User: What is the target, and where does the binder sit on it?

Target sequence: MMTTNLYLAYGSNLNLSQMHYRCPTAKVVGYTYLPDRKLVFRGSSMGSYLTLDEAPGAYPGVPCGVFEITERDLMFLDLYEGYPRFYRRGTVPVDHIWDVRTRQELSLPCGKMAMVYLMRSGHDLGQPAESYWQTCKQGYTDFGFDPQFLERARLDSQPQ

Starting binder: SEEEEYRRFLKRLLDEFLQDLENTLGRAQVMARSIEELASRIEKDKEAVSEEFREIARDVKEKSRELRELVRDDPERAKEIAREILRELGF

In silico complex, binder last:
Amino acid sequence: MMTTNLYLAYGSNLNLSQMHYRCPTAKVVGYTYLPDRKLVFRGSSMGSYLTLDEAPGAYPGVPCGVFEITERDLMFLDLYEGYPRFYRRGTVPVDHIWDVRTRQELSLPCGKMAMVYLMRSGHDLGQPAESYWQTCKQGYTDFGFDPQFLERARLDSQPQ
Amino acid sequence: SEEEEYRRFLKRLLDEFLQDLENTLGRAQVMARSIEELASRIEKDKEAVSEEFREIARDVKEKSRELRELVRDDPERAKEIAREILRELGF
Repeated sequence: MMTTNLYLAYGSNLNLSQMHYRCPTAKVVGYTYLPDRKLVFRGSSMGSYLTLDEAPGAYPGVPCGVFEITERDLMFLDLYEGYPRFYRRGTVPVDHIWDVRTRQELSLPCGKMAMVYLMRSGHDLGQPAESYWQTCKQGYTDFGFDPQFLERARLDSQPQ
Repeated sequence: SEEEEYRRFLKRLLDEFLQDLENTLGRAQVMARSIEELASRIEKDKEAVSEEFREIARDVKEKSRELRELVRDDPERAKEIAREILRELGF
């Protein structure tokens, strides 16, 4: 059985320089959209970071980079993400993947599943630190994503 | 070798920690805990690494707990300790 898995990045790991540094064996497969979720910043007085809230009906949803990762990459990602204390793992179906360069849809076997990190509950909406924001913005540029998704997330993440 | 890979991974976590101290303290706290976890794993890996390196890992583990405590209250001291760890690792 193949031990590599698909991983969806929707935050700072979209930054390809950062992702290559963290996981040198990870490979970019393409990008997708994750429906029924919205992108928000959540955290604490120590800082806010991207996560996904449920948003039934949201379409096309959140743009995500699709990476093929090894078990060793997963171990490193868990350490970077603070799993399981800060982020937990989820699994989502991936029905469509597009090539980053050509923007054309890749031919895929059906039934593809991908891992995604989801922030644990109990964190309030909040604004990102500037460096984290800029890292995510560069990731959006790296994947050719519409920056309005990221700007909307910031607007939606006003502290209460 | 396995020991060399562990040194490089600890370095990567420490580099992230130092960057996070300047920008995002919550991430720095996460990184300090991750450094502690990796150091603990290295300390226990008698088959892959030398006793000398396991002693370094034990010291890194203890210092990373100190890092986690200092992130909010004394980030300049936290920087000093992180750089001490890097020097112990040969960087």

Reply: The target is a gamma-glutamylcyclotransferase family protein from Gemmiger, possibly a single domain of it. The site includes a hydrophobic helical patch of Met75, Phe76, Leu79 and Tyr80, along with Tyr21, Tyr49, the loop residues Met46 and Phe86, and several arginines. A 91-residue minibinder meets it mainly through its first two helices and their connecting loop. All structures and outcomes here are computed from models, not measured.

User: What does L13Q+E37I do to the starting binder?

Reply: It brings a large predicted loss. Binder Leu13, in the first helix, lies against target Tyr80, while Glu37, in the second, only grazes Leu79. The variant has no reliable pose. A polar glutamine may suit the hydrophobic patch poorly, but the two effects cannot be separated. The starting design remains the incumbent, the best so far.

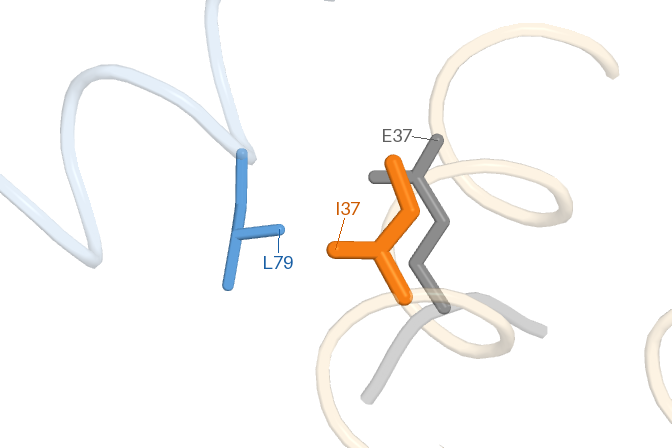
E37I beside target Leu79, with the old side chain gray, the new one orange and target residues blue. Here and below, any dashes link polar atoms that lie close in one sampled model; only those that persist from model to model count as bonds in the text.

User: And L13V+G26W?

Reply: The modelled interface deteriorates. The shorter Val13 leaves target Tyr80 and only brushes Leu79. Binder Gly26, near the start of the second helix, forms a backbone hydrogen bond with target Met46. Tryptophan trades this for packing on Gly43, Ser44, Tyr49 and Phe86 and hydrogen bonds to Ser44 and Gly47, while binder Arg27 loses its backbone bond to Tyr49. The added bulk apparently fails to repay what is lost.

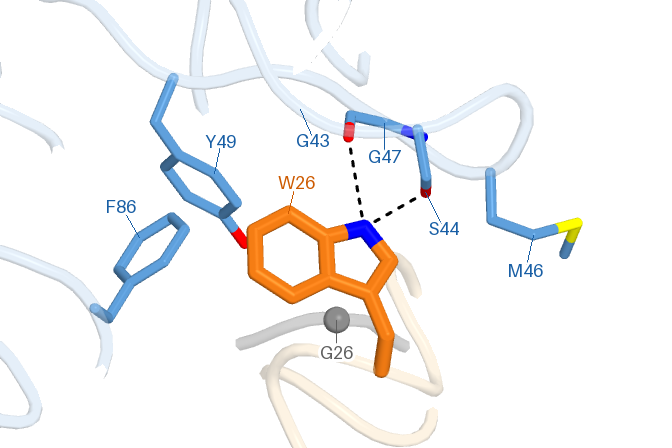
G26W with target Gly43, Ser44, Met46, Gly47, Tyr49 and Phe86.

User: What about E5I+T24Q?

Reply: This step is a predicted gain and becomes the incumbent. In the first helix, Ile5 replaces a salt bridge to target Arg72 with packing against it, which arginine's long hydrocarbon stem allows. In the loop, Thr24 rests on target Tyr49, whereas the longer Gln24 hydrogen-bonds to Ser131 and touches Tyr132. Binder Asn23 also bonds to Ser131. Either substitution could be responsible.

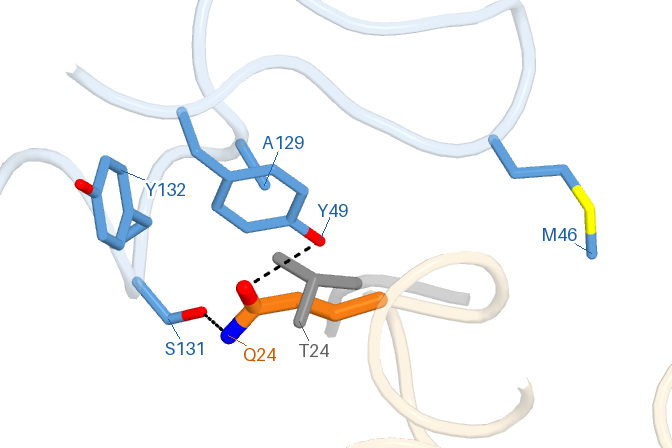
T24Q with target Met46, Tyr49, Ala129, Ser131 and Tyr132.

User: How does Q24L+G26Q fare?

Reply: The predicted loss is large, with no trustworthy pose. Leucine cannot make the side-chain hydrogen bond that binder Gln24 offers target Ser131. A side chain at position 26 may also hinder the close backbone approach to Met46 that glycine permits.

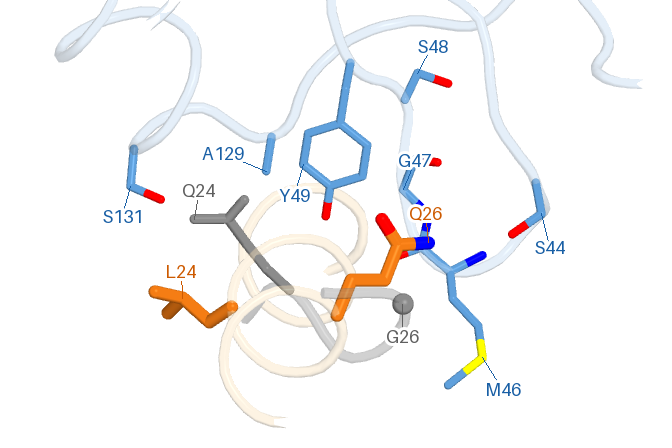
Q24L+G26Q laid onto the earlier design's pose, with target Ser44, Met46, Gly47, Ser48, Tyr49, Ala129 and Ser131.

User: What happens with F9L+R12Y+E37A?

Reply: The modelled interface deteriorates sharply. In the first helix, Phe9 spans target Arg72, Met75 and Phe76, while leucine reaches Phe76 and Leu79. Binder Arg12 lies on Tyr21, Pro24 and Phe76, but tyrosine keeps only Tyr21, and binder Asp15 loses its hydrogen bond to that residue. Position 37 is peripheral before and after, so poorer coverage by the first helix is the likelier cause.

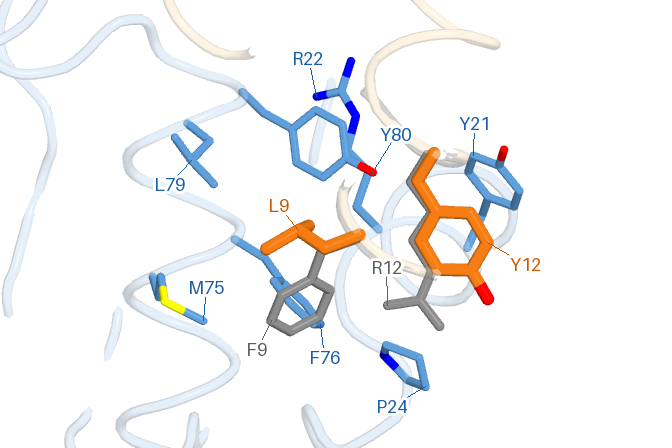
R12Y and F9L with target Tyr21, Arg22, Pro24, Met75, Phe76, Leu79 and Tyr80.

User: And M31F+R72L, at the binder's own Arg72?

Reply: That gives a predicted loss. Phe31, in the second helix, sits on target Tyr80 just as methionine does. Leu72, in the third, packs on target Met46, which the arginine only skims. However, binder Leu25 loses Met46, and Asn23 and Gln24 lose their bonds to Ser131. The new packing may come at the loop's expense.

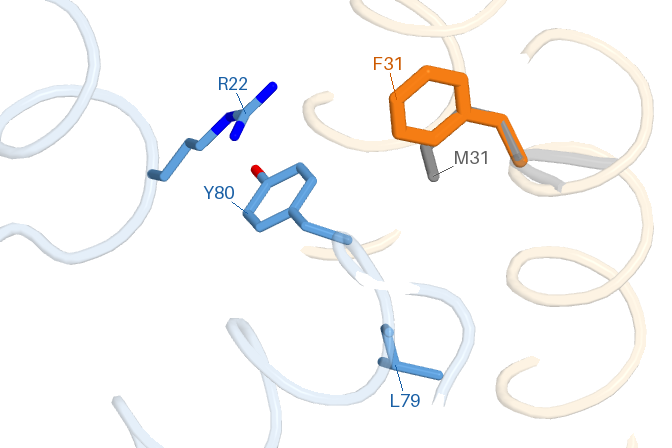
M31F with target Arg22, Leu79 and Tyr80.

User: What does Q24F+R27V do?

Reply: A large predicted loss follows, and the binder cannot be placed with confidence. Arg27, in the second helix, lies along target Tyr49 and hydrogen-bonds to the backbone of Tyr80. Valine removes a positive charge near target Arg22, but has neither that reach nor a side-chain donor. Phe24 likewise cannot keep glutamine's bond to Ser131.

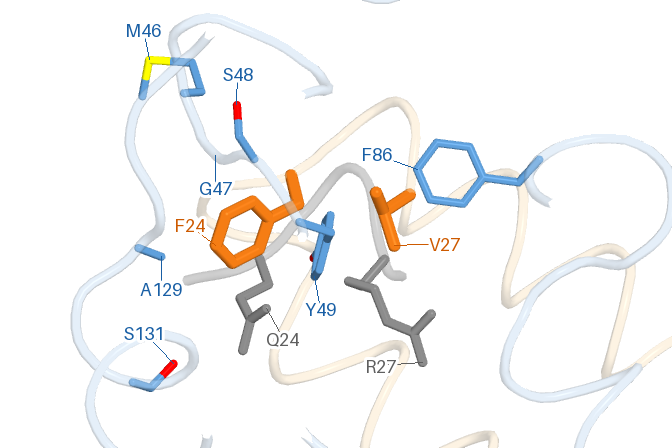
Q24F+R27V with target Met46, Gly47, Ser48, Tyr49, Phe86, Ala129 and Ser131.

User: How about E37S+R41Y?

Reply: The modelled interface deteriorates. Along the second helix, Glu37 lightly touches target Leu79, Tyr83 and Arg85, and Arg41 rests on Met75. Neither replacement holds a steady contact, which suggests that long, flexible side chains help reach this edge of the site.

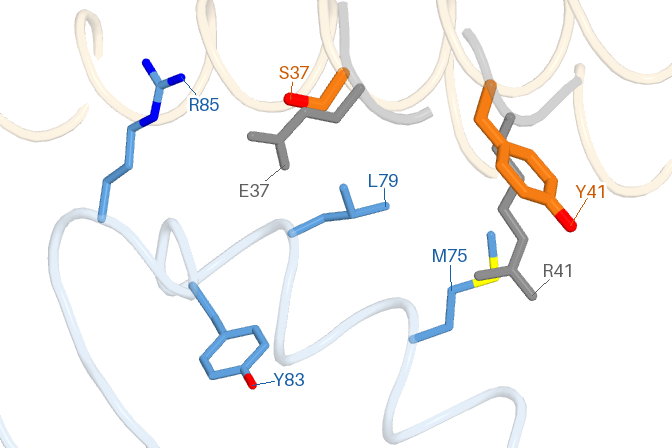
E37S+R41Y with target Met75, Leu79, Tyr83 and Arg85.

User: And L25F+S34D?

Reply: The result is a large predicted loss, without a dependable pose. In the second helix, Leu25 packs against target Met46, while Ser34 sits on Leu79 and hydrogen-bonds to its backbone. Aspartate would bring a negative charge toward a carbonyl oxygen, where serine can donate a hydrogen. The bulkier Phe25 may also fit badly.

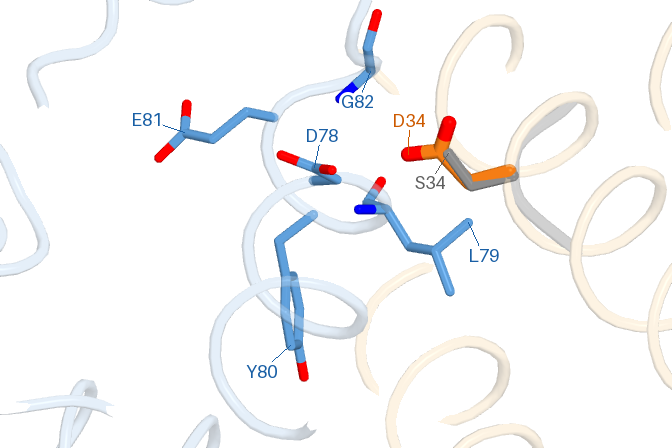
S34D laid onto the earlier design's pose, with target Asp78, Leu79, Tyr80, Glu81 and Gly82.

User: What comes of S34A+L38R?

Reply: Here the predicted loss is large too, and no clear pose emerges. Binder Ser34 and Leu38, a helical turn apart, both contact target Leu79. Alanine removes the bonding hydroxyl, and arginine puts a charge where leucine meets leucine. Either could unsettle the second helix.

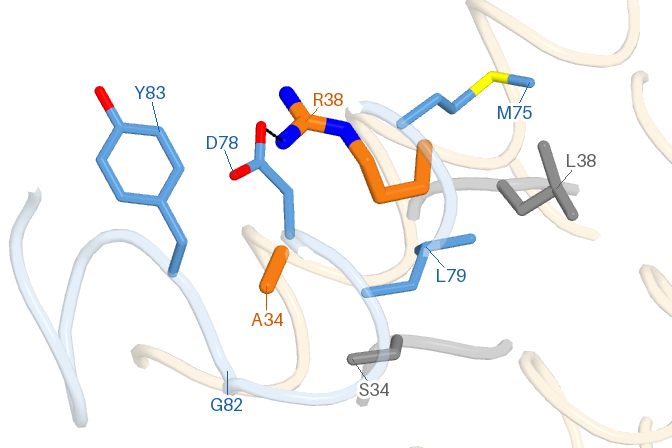
L38R and S34A with target Met75, Asp78, Leu79, Gly82 and Tyr83.

User: What about K11F+L13A+L25F?

Reply: The modelled interface deteriorates greatly. Binder Lys11 only skims target Tyr21, and phenylalanine there finds no stable partner. Leu13 packs on Leu79 in the incumbent, but alanine scarcely reaches Phe76. Phe25 keeps little of leucine's contact with Met46. Binder Arg12 also slips off Tyr21 and Pro24, and Gln24 loses its Ser131 bond, so the disturbance is widespread.

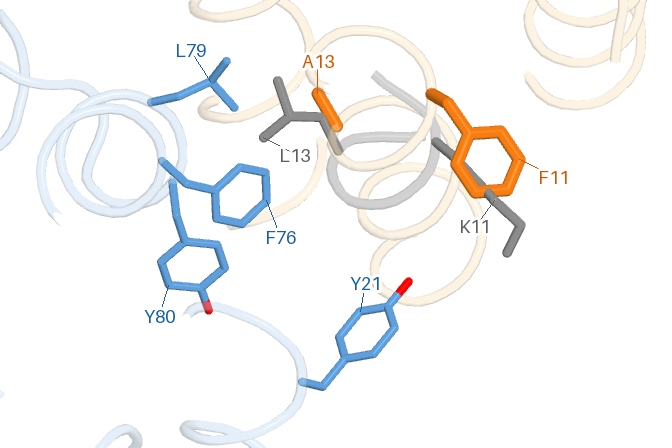
L13A and K11F with target Tyr21, Phe76, Leu79 and Tyr80.

User: And S64A+V71I?

Reply: A predicted gain makes this the new incumbent. Both positions lie in the binder's third helix, and neither new residue steadily touches the target; of the old pair, only Val71 brushes Met46. Elsewhere, binder Arg12 gains a hydrogen bond to the backbone of target Arg22, and Arg27 no longer sits close to that like charge. Direct contacts do not explain the gain, though better support within the binder might.

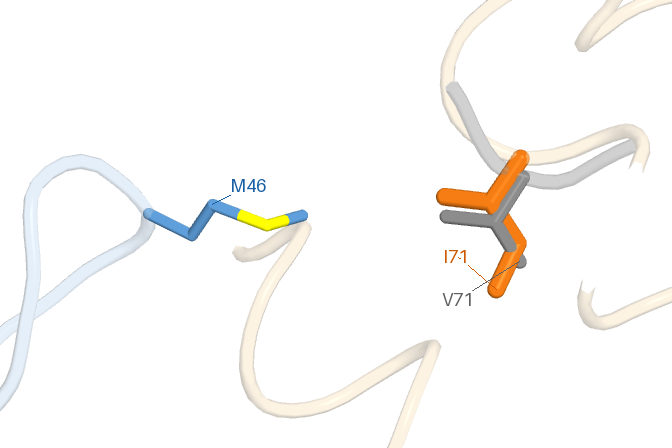
V71I with target Met46.

User: What does E16M+Q29E do?

Reply: It produces a large predicted loss. Glu16, in the first helix, forms a salt bridge with target Arg22, which methionine exchanges for packing on Tyr80. In the second helix, Gln29 packs on target Met46, but glutamate hardly touches it, perhaps because a charge prefers water. Binder Arg12 also loses its new bond. Neither substitution can be singled out.

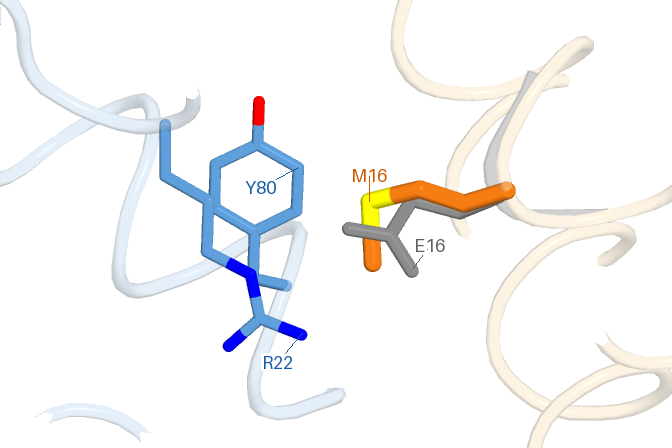
E16M with target Arg22 and Tyr80.

User: How does L13A+R33N fare?

Reply: The modelled interface deteriorates markedly. Binder Leu13 now covers target Phe76 and Leu79, and alanine leaves just a trace of contact with Phe76. In the second helix, Arg33 packs against target Arg85 despite their like charges, while asparagine makes no lasting contact. Every variant at position 13 has lost, suggesting that leucine's bulk matters, though none isolates it.

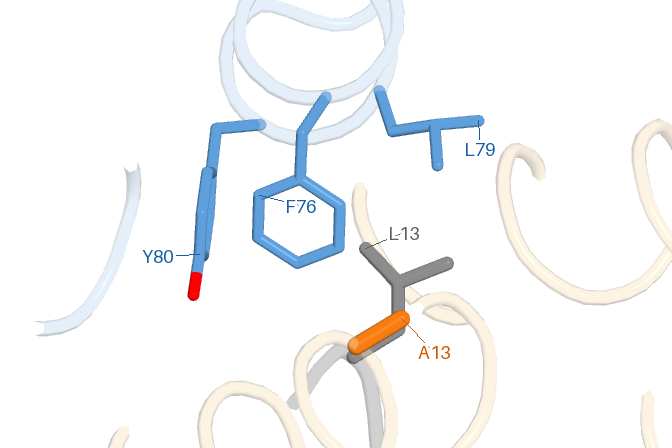
L13A with target Phe76, Leu79 and Tyr80.

User: And E16R+L25I+R33E?

Reply: Together they give a large predicted loss. Binder Arg16 touches target Tyr80 but turns the salt bridge with Arg22 into a meeting of positive charges. Ile25 still packs on Met46, and Glu33 gains a salt bridge with Arg85, while binder Arg27 loses its packing on Tyr80. The repulsion plausibly outweighs the new charge pair.

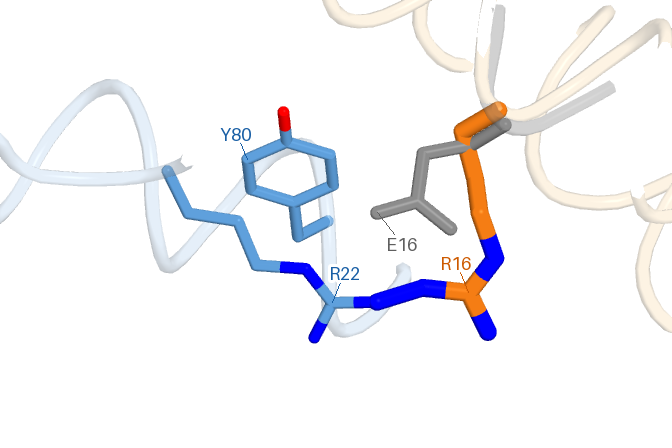
E16R with target Arg22 and Tyr80.

User: What about I5V+D15S?

Reply: The modelled interface deteriorates steeply. Binder Val5 still packs on target Arg72, but Ser15, further along the first helix, loses aspartate's hydrogen bond to Tyr21. Binder Arg12 also loses its bond to Arg22, Leu13 shifts from Phe76 to Tyr80, and Leu25 leaves Met46. The Tyr21 bond may help hold the helix in place.

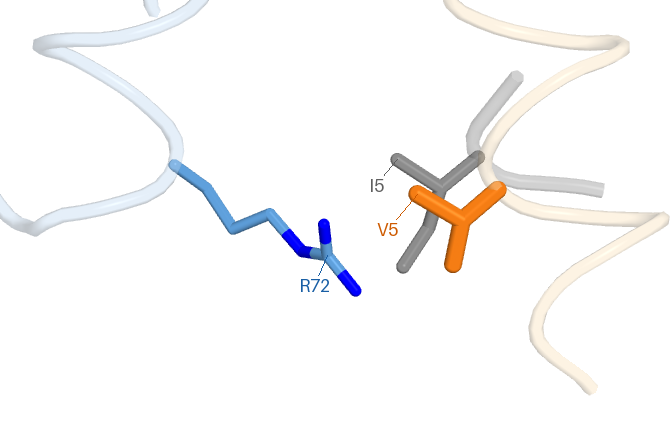
I5V with target Arg72.

User: And E16M+D20N+R33G?

Reply: This is a predicted gain, and it becomes the incumbent. Binder Met16 gives up the salt bridge but now nestles among target Tyr21, Arg22, Phe76 and Tyr80, where a flexible hydrophobic chain suits the aromatic rings. Position 20 has no steady contact either way, and Gly33 removes the like charge beside Arg85, keeping only a faint touch. E16M loses when paired with Q29E on the same incumbent, so its companions matter, and methionine alone cannot take the credit.

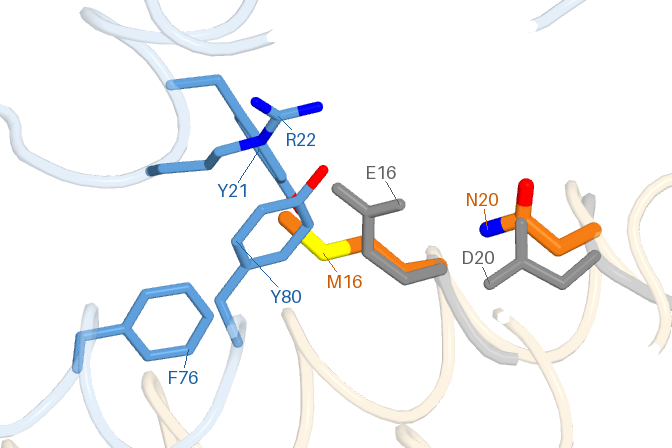
E16M and D20N with target Tyr21, Arg22, Phe76 and Tyr80.

User: Which design is best overall?

Reply: The present incumbent, carrying E5I+E16M+D20N+T24Q+R33G+S64A+V71I. It shows a large predicted gain over the start, and its interface is modelled with confidence.

Final binder: SEEEIYRRFLKRLLDMFLQNLENQLGRAQVMAGSIEELASRIEKDKEAVSEEFREIARDVKEKARELRELIRDDPERAKEIAREILRELGF

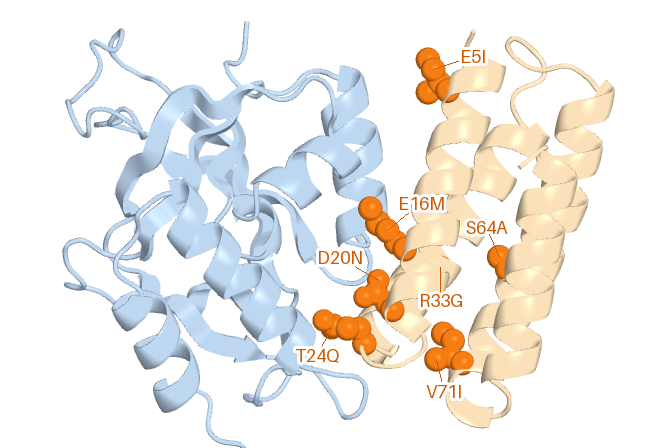
The whole final complex, with the target pale blue, the binder pale orange and side chains that differ from the start as orange spheres.

User: What does this target want from a binder?

Reply: The predictions favor hydrophobic coverage of target Met75, Phe76, Leu79 and Tyr80, supplied by binder Phe9, Leu13, Met16, Met31 and Leu38, with Ile5 against target Arg72. Around it they favor well-placed hydrogen bonds: binder Asp15 to Tyr21, and Arg12, Arg27 and Ser34 to the backbones of Arg22, Tyr80 and Leu79. Near target Met46, they favor glycine at binder position 26 for backbone pairing, flanked by polar Gln24, Leu25 and uncharged Gln29.

They disfavor smaller side chains at binder positions 9 and 13, added bulk at 25 and 26, a positive charge at 16, and removal of those hydrogen-bonding groups. Salt bridges at 5 and 16 appear replaceable in the right company, and one at 33 guarantees nothing. Because every step combines substitutions, these preferences for individual positions remain inferences.